# Editing a minibinder against a gp18 domain-containing protein

Target, a cyanophage baseplate Pam3 plug gp18 domain-containing protein from Morganellaceae (possibly one domain of it): MIYKIPVSNEPIQEQLFTVFGMNLRLTLYYNQLSKGWQFDLFDANNNRMITQMQGLAVNAPSLIEKNLPFIFLLSDKSRFGINAIAQNELGERLLLYIVDKGVWHETIWQTA

Starting minibinder, 76 residues: SLTVSVDVTVIDKNGNEHYASGTVKSDDKLQELYKKDGVEVYLLEDKDGIVTLEPRAEEDSDVDIDNYTFFVNVKR

Structure prediction before any mutation:
Amino acid sequence: MIYKIPVSNEPIQEQLFTVFGMNLRLTLYYNQLSKGWQFDLFDANNNRMITQMQGLAVNAPSLIEKNLPFIFLLSDKSRFGINAIAQNELGERLLLYIVDKGVWHETIWQTA
Amino acid sequence: SLTVSVDVTVIDKNGNEHYASGTVKSDDKLQELYKKDGVEVYLLEDKDGIVTLEPRAEEDSDVDIDNYTFFVNVKR
Repeated sequence: MIYKIPVSNEPIQEQLFTVFGMNLRLTLYYNQLSKGWQFDLFDANNNRMITQMQGLAVNAPSLIEKNLPFIFLLSDKSRFGINAIAQNELGERLLLYIVDKGVWHETIWQTA
Repeated sequence: SLTVSVDVTVIDKNGNEHYASGTVKSDDKLQELYKKDGVEVYLLEDKDGIVTLEPRAEEDSDVDIDNYTFFVNVKR
């Protein structure tokens, strides 16, 4: 399954969601020094921080190394994959998705 | 105590999206933000400002809440 997280360009935002039987809190924040978006991911069911200060990169999966049933993907609607991320582009040109890990792996196999 | 605005997105297993908006007070009580077709969404904000999402199947419904996906954007 693939779902679009309804993010905005607010420099700090909090998304609560349920996927795969998990109750998750995603905190997204724009780092003015690094000129990029970072996130913390918290598992509310187990009261446990999964990761924090994780960077987002355009067209690259996040969390793929974690033992989770999903990854995050920051997708650029333009086909150029420009990794320069302005704060105001999140939720606009840059869309954040939750992607089932099985779906992600199938996509890689089919396009490789 | 604080009041936050929230936007709720409920996605069924067919990919249909349903929306609601509301406010949550930081008074450590469950507040219902969405109720439709046997699906309920509650939020709790404690006095420290920590928000917990609690989706539920309506009592006496045959809804399986695990077939739904929930997103809540918290606007502070």

The site centred on the target strand that includes Glu14 to Thr18. The binder's sixth strand paired with it, with backbone hydrogen bonds from binder Phe70, Val72 and Val74 to target Thr18, Leu16 and Glu14, respectively. Binder side chains covered target Tyr3, Ile5, Pro6, Leu16 and Phe17, and binder Arg76 formed a salt bridge with target Glu14.

All complexes were modelled and all outcomes predicted from them, with nothing measured. Each design was made from the best one so far, the incumbent, and compared with it. Residues belong to the binder unless marked as the target's.

1. L43F, V51M and F71Y enlarged three side chains. Leu43 had grazed target Leu16, Val51 had rested against it, and Phe71 had covered target Tyr3, Ile5, Pro6 and Phe17. The takeaway was that predicted binding deteriorated sharply. The binder could not be placed with confidence. Crowding or a poorly accommodated hydroxyl may have been responsible, but no single edit could be blamed.

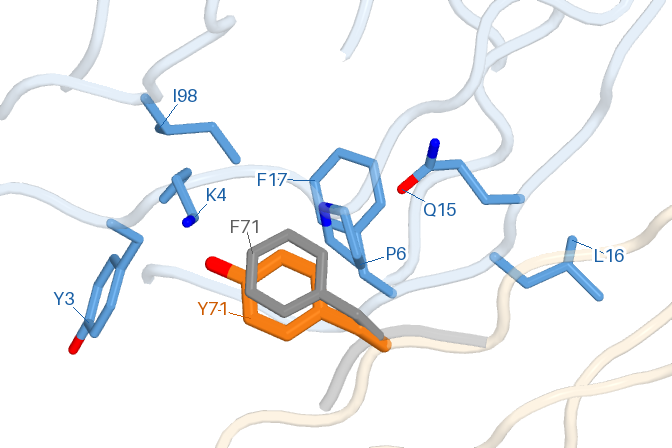
F71Y near target Tyr3, Pro6 and Phe17, with the old side chain gray, the new one orange and target residues blue. These views use one predicted model apiece and draw its polar contacts as dashes; the text follows the consensus of the predictions, so the two can differ.

2. L53A and F71N changed two residues that had shared target Phe17. Leu53, on strand 5, had also touched target Leu16 and made a backbone hydrogen bond to target Asn23. The computed verdict was strongly detrimental. No reliable binding arrangement emerged, plausibly because a methyl group and a polar amide could not cover the same hydrophobic surface.

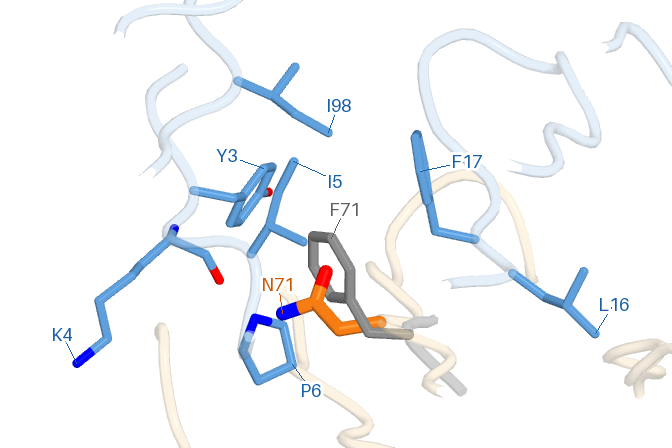
F71N, overlaid on the earlier design's pose, near target Tyr3, Ile5, Pro6 and Phe17.

3. V51R put a long, charged side chain on strand 5, where valine had touched target Leu16. With V51R in place, predicted binding stayed about level, and the edit was not kept. Arg51 made no lasting target contact, suggesting that the valine's contact had contributed little.

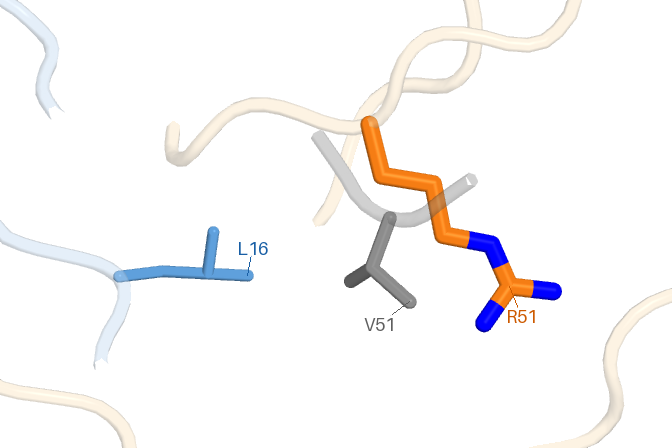
V51R beside target Leu16.

4. L53T, P55A and V74H came together. Leu53 had lain against target Leu16 and Phe17, and Val74 against target Glu14 and Leu16, while Pro55 had no consistent partner. The modelled interaction suffered badly. There was no dependable pose to inspect, though placing two more polar residues around target Leu16 was a plausible cause.

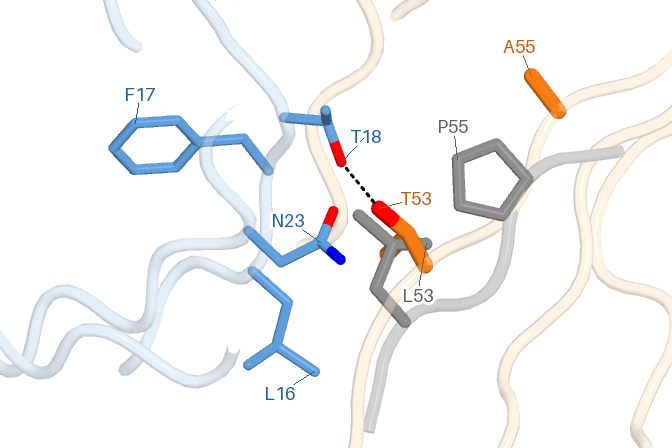
L53T and P55A near target Leu16, Phe17, Thr18 and Asn23.

5. F71V and V74Y removed the ring over target Pro6 and Phe17 and added one where valine had met target Glu14 and Leu16. The predicted outcome was a greatly destabilized complex, with no well-defined pose. Valine may have been too short at position 71, tyrosine too bulky at 74, or both.

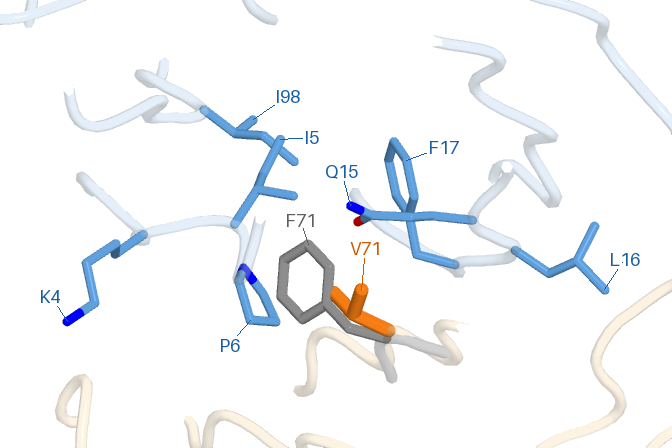
F71V near target Ile5, Pro6, Phe17 and Ile98.

6. I11V and T69V altered two residues that leaned on target Tyr3, from strands 1 and 6. Thr69 had also hydrogen-bonded to it. The pair was predicted to be favorable for binding, and this design became the incumbent. Both valines still touched target Tyr3, although the hydrogen bond was gone. Valine resembles threonine with a methyl in place of the hydroxyl, so it may have suited the aromatic ring better, but neither edit was tested alone.

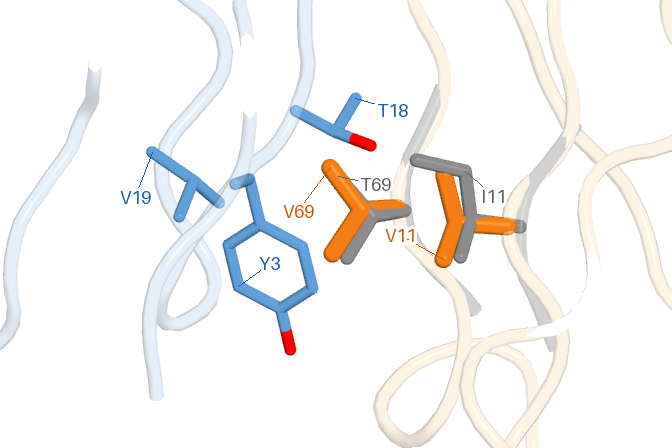
T69V and I11V near target Tyr3, Thr18 and Val19.

7. F71N replaced the ring that, in the new incumbent, contacted target Tyr3, Ile5, Pro6, Phe17 and Ile98. The takeaway for F71N was a steep deterioration in expected binding. The binder had no convincing position on the target. As a lone edit, this showed that position 71 mattered, probably because a small amide covers a nonpolar patch poorly and is costly to remove from water.

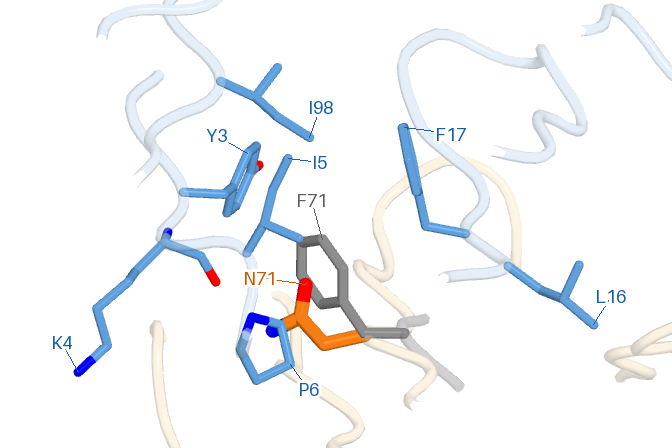
F71N, superimposed on the earlier design's pose, among target Tyr3, Ile5, Pro6, Phe17 and Ile98.

8. F70Y added a hydroxyl to a residue that had held target Thr18 through its backbone. The computed verdict was inconsequential, and the incumbent stayed. Tyr70 kept the strand pairing but lost a further hydrogen bond to target Thr18. Ile50 and Thr52 gained contacts with target Asn47 and Asn23, while Val51, Phe71 and Val74 lost packing with target Leu16, Tyr3 and Glu14, respectively. These shifts may have offset one another.

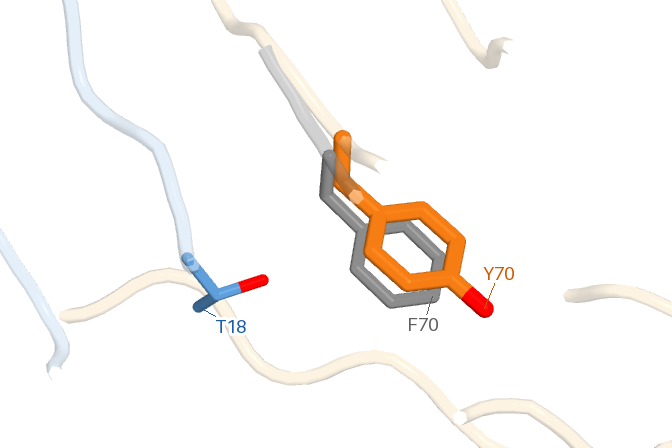
F70Y beside target Thr18.

9. Y68E, V69A and V72M changed strand 6 and the loop before it. Tyr68 had brushed target Thr18, Val69 had touched target Tyr3, and Val72 had paired with the backbone of target Leu16. With these edits in place, predicted binding fell steeply. Yet Glu68 still brushed target Thr18, Ala69 touched target Tyr3 and Val19, and Met72 added packing against target Leu16. Phe70 lost a hydrogen bond to target Thr18, but design 8 had tolerated that, so the contacts did not explain the fall.

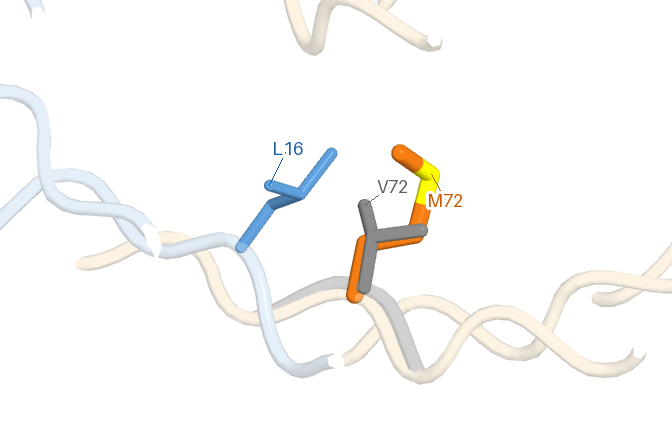
V72M beside target Leu16.

10. V72S, N73Q and V74K rewrote the stretch of strand 6 that had run along target Leu16, Gln15 and Glu14. The interaction was predicted to suffer severely, and no trustworthy complex was obtained. Valines favor β-strands, so replacing both may have weakened the pairing strand, besides removing compact nonpolar cover from target Leu16.

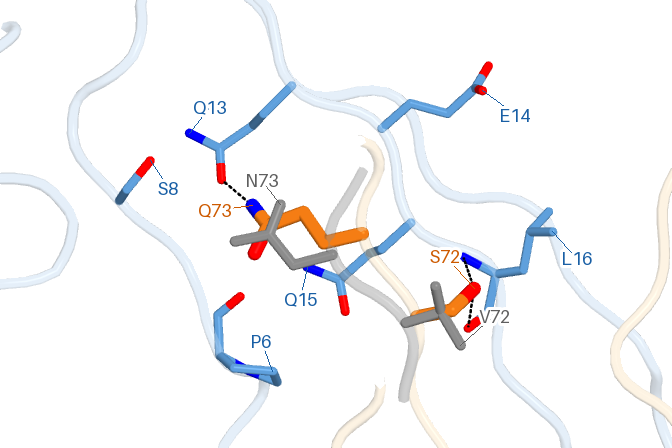
N73Q and V72S near target Glu14, Gln15 and Leu16.

11. V51F and L53R changed two strand 5 residues that had rested on target Leu16, with Leu53 also reaching target Phe17. The computed outcome was a much less stable complex, whose geometry was uncertain. Since position 51 had accepted arginine, a charge at the more enclosed-looking position 53 was the likelier cause, although the new ring could have contributed.

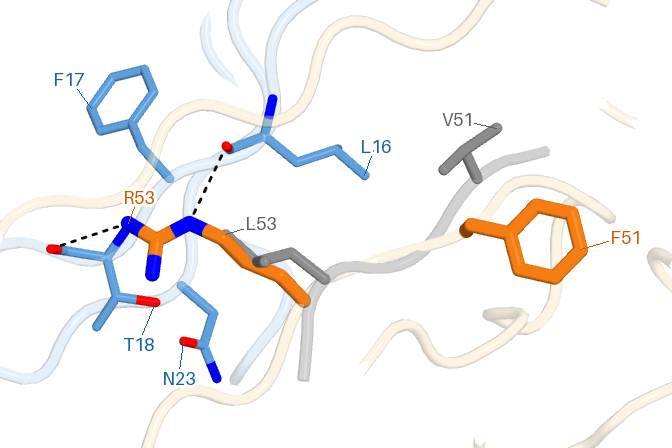
L53R and V51F near target Leu16, Phe17, Thr18 and Asn23.

12. Y68Q, V69A and V72I revisited the residues next to target Thr18, Tyr3 and Leu16, respectively. The set was highly unfavorable for predicted binding. Gln68 and Ala69 kept their predecessors' contacts, and Ile72 added packing against target Leu16. Phe70 lost a hydrogen bond to target Thr18, and Val74 its packing against target Glu14. Like design 9, this one removed Tyr68, shrank residue 69 and enlarged residue 72, and any of these could have been costly.

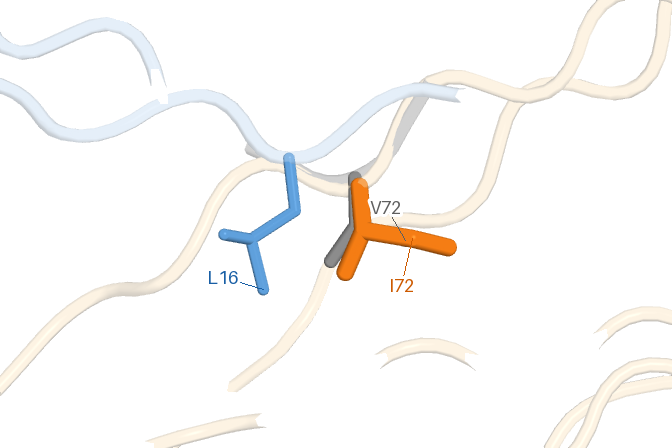
V72I beside target Leu16.

13. F71I and N73S replaced the ring on the target's hydrophobic patch and the amide lying against target Gln15. The takeaway was that modelled binding held roughly steady, and neither edit was carried forward. Ile71 touched only target Pro6 and Phe17, Ser73 hydrogen-bonded to target Gln15, and the Val51 backbone gained a hydrogen bond to target Arg25. A ring was apparently not essential at position 71, though the new bonds may have compensated for lost packing.

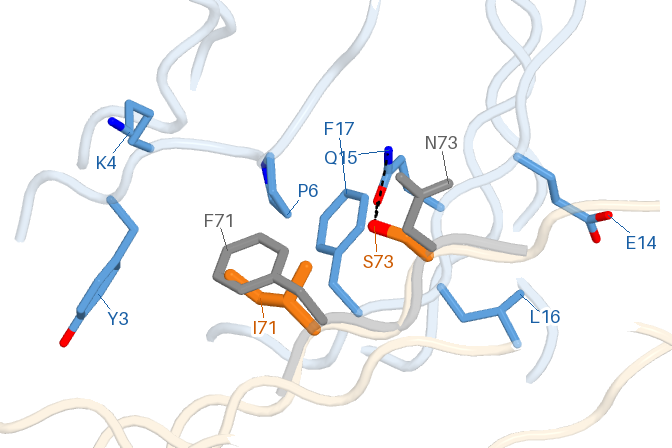
F71I and N73S near target Pro6, Gln15 and Phe17.

14. F70M and F71Y changed adjacent phenylalanines, the first bonded through its backbone to target Thr18 and the second seated on the patch around target Phe17. The predicted verdict was heavily detrimental, with no reliable placement of the binder. F71Y had also appeared in design 1, hinting that the patch disfavored a hydroxyl, but other edits accompanied it both times.

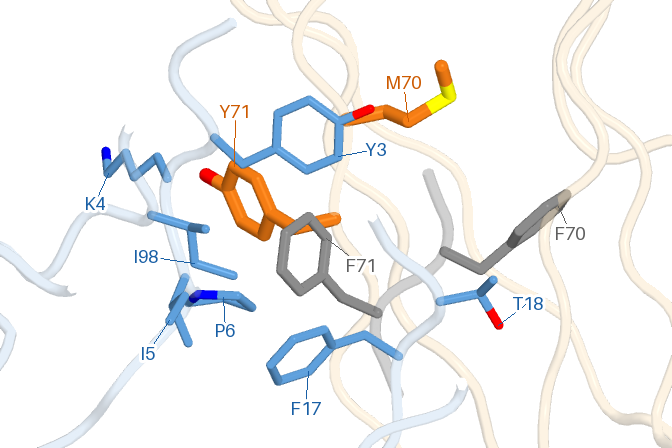
F71Y and F70M near target Tyr3, Pro6, Phe17, Thr18 and Ile98.

15. L33I moved a side-chain branch on strand 3, at a residue with no persistent target contact. With L33I in place, predicted binding rose, and the design became the incumbent. Ile33 did not engage the target either, so contacts offered no explanation. Isoleucine's preference for β-strands may have steadied the binder's own fold.

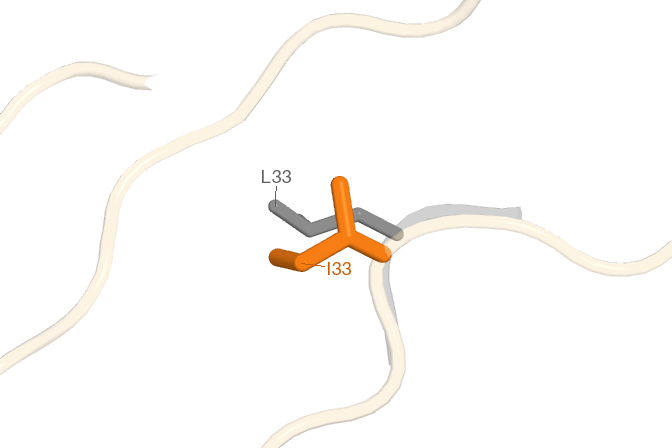
L33I, with no target residue near enough to be drawn.

16. E45L, D66N and F70L removed two negative charges and a ring. Glu45 on strand 4 and Asp66 in a loop had no regular target partners, while Phe70 had bonded to target Thr18 through its backbone. The modelled interaction benefited, and all three edits passed into the incumbent. Leu45 stayed off the interface, Asn66 grazed target Gly21, and Leu70 kept the backbone bonds. Leu53 regained its starting hydrogen bond to target Asn23. Reduced charge or better internal packing may have helped, but the credit could not be assigned.

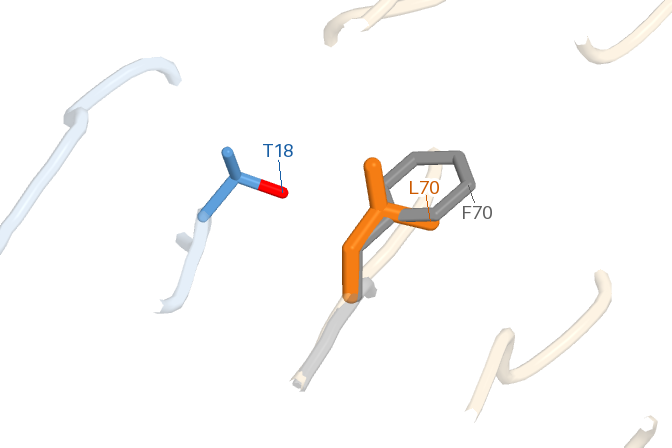
F70L beside target Thr18.

17. V74R and R76H changed the binder's C-terminal end, where Val74 had touched target Glu14 and Leu16 and Arg76 had formed the salt bridge. The predicted outcome was a strongly destabilized complex. Arg74 took over the salt bridge to target Glu14 but left target Leu16, and His76 packed against and hydrogen-bonded to target Glu10. Val72 gained packing with target Leu16, and Asn73 a hydrogen bond to the backbone of target Pro6. Exposed polar contacts compete with water, so they may have been a poor exchange for the valine's packing.

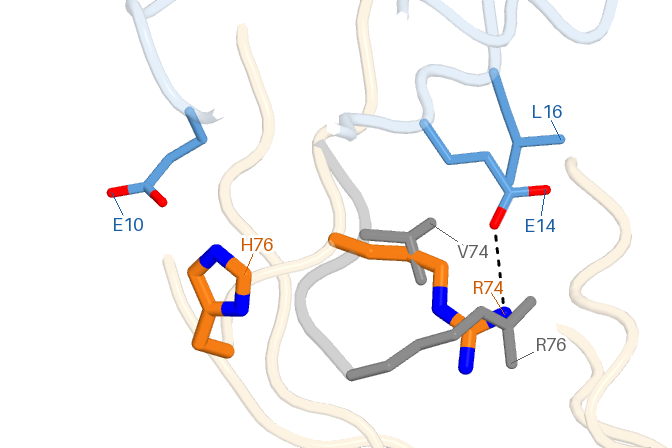
V74R and R76H near target Glu10, Glu14 and Leu16.

18. V72A and R76P shortened the residue paired with target Leu16 and replaced the arginine bridging to target Glu14. The pair was computed to be very unfavorable for binding. Ala72 kept its backbone pairing and touched target Leu16, but Pro76 found no partner, and Leu53 lost its contacts with target Thr18 and Asn23. The missing salt bridge and alanine's weaker strand preference were both plausible causes.

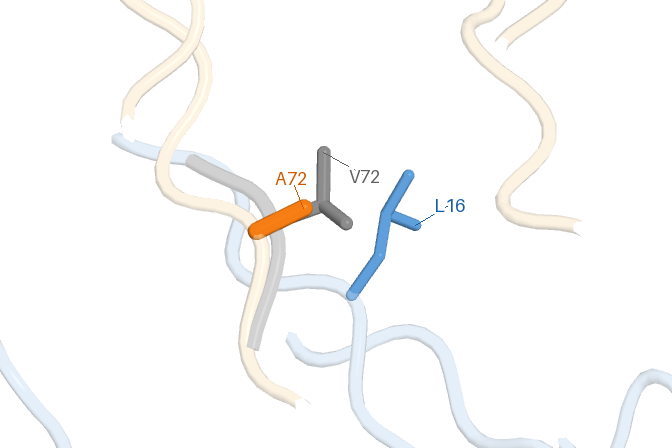
V72A beside target Leu16.

Design 16 was the best overall, carrying I11V, L33I, E45L, D66N, T69V and F70L. It was predicted to bind far better than the start, with a confidently modelled interface.

Final sequence: SLTVSVDVTVVDKNGNEHYASGTVKSDDKLQEIYKKDGVEVYLLLDKDGIVTLEPRAEEDSDVDINNYVLFVNVKR

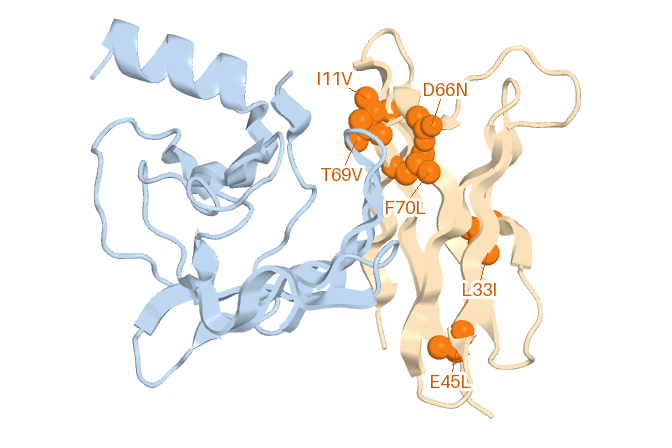
The whole final complex, with the target pale blue, the binder pale orange and side chains that differ from the start as orange spheres.

The predictions favored a binder strand paired with target Glu14 to Thr18 through positions 70, 72 and 74, backed by nonpolar side chains. Position 71 needed a sizeable hydrophobe over target Pro6 and Phe17, either phenylalanine or, alongside Ser73, isoleucine. The best design also placed Leu53 on target Leu16 and Phe17, Val69 on target Tyr3, Val72 and Val74 beside target Leu16, and Arg76 against target Glu14, although the evidence for these came from combined edits. Positions 51 and 70 were more permissive, and a conservative edit away from the interface helped.

The predictions argued most directly against asparagine at 71. In combination with other edits, they also disfavored tyrosine or valine there, small or polar residues at 53, alanine at 69, and replacement of Val72, Val74 or Arg76, even where new contacts appeared.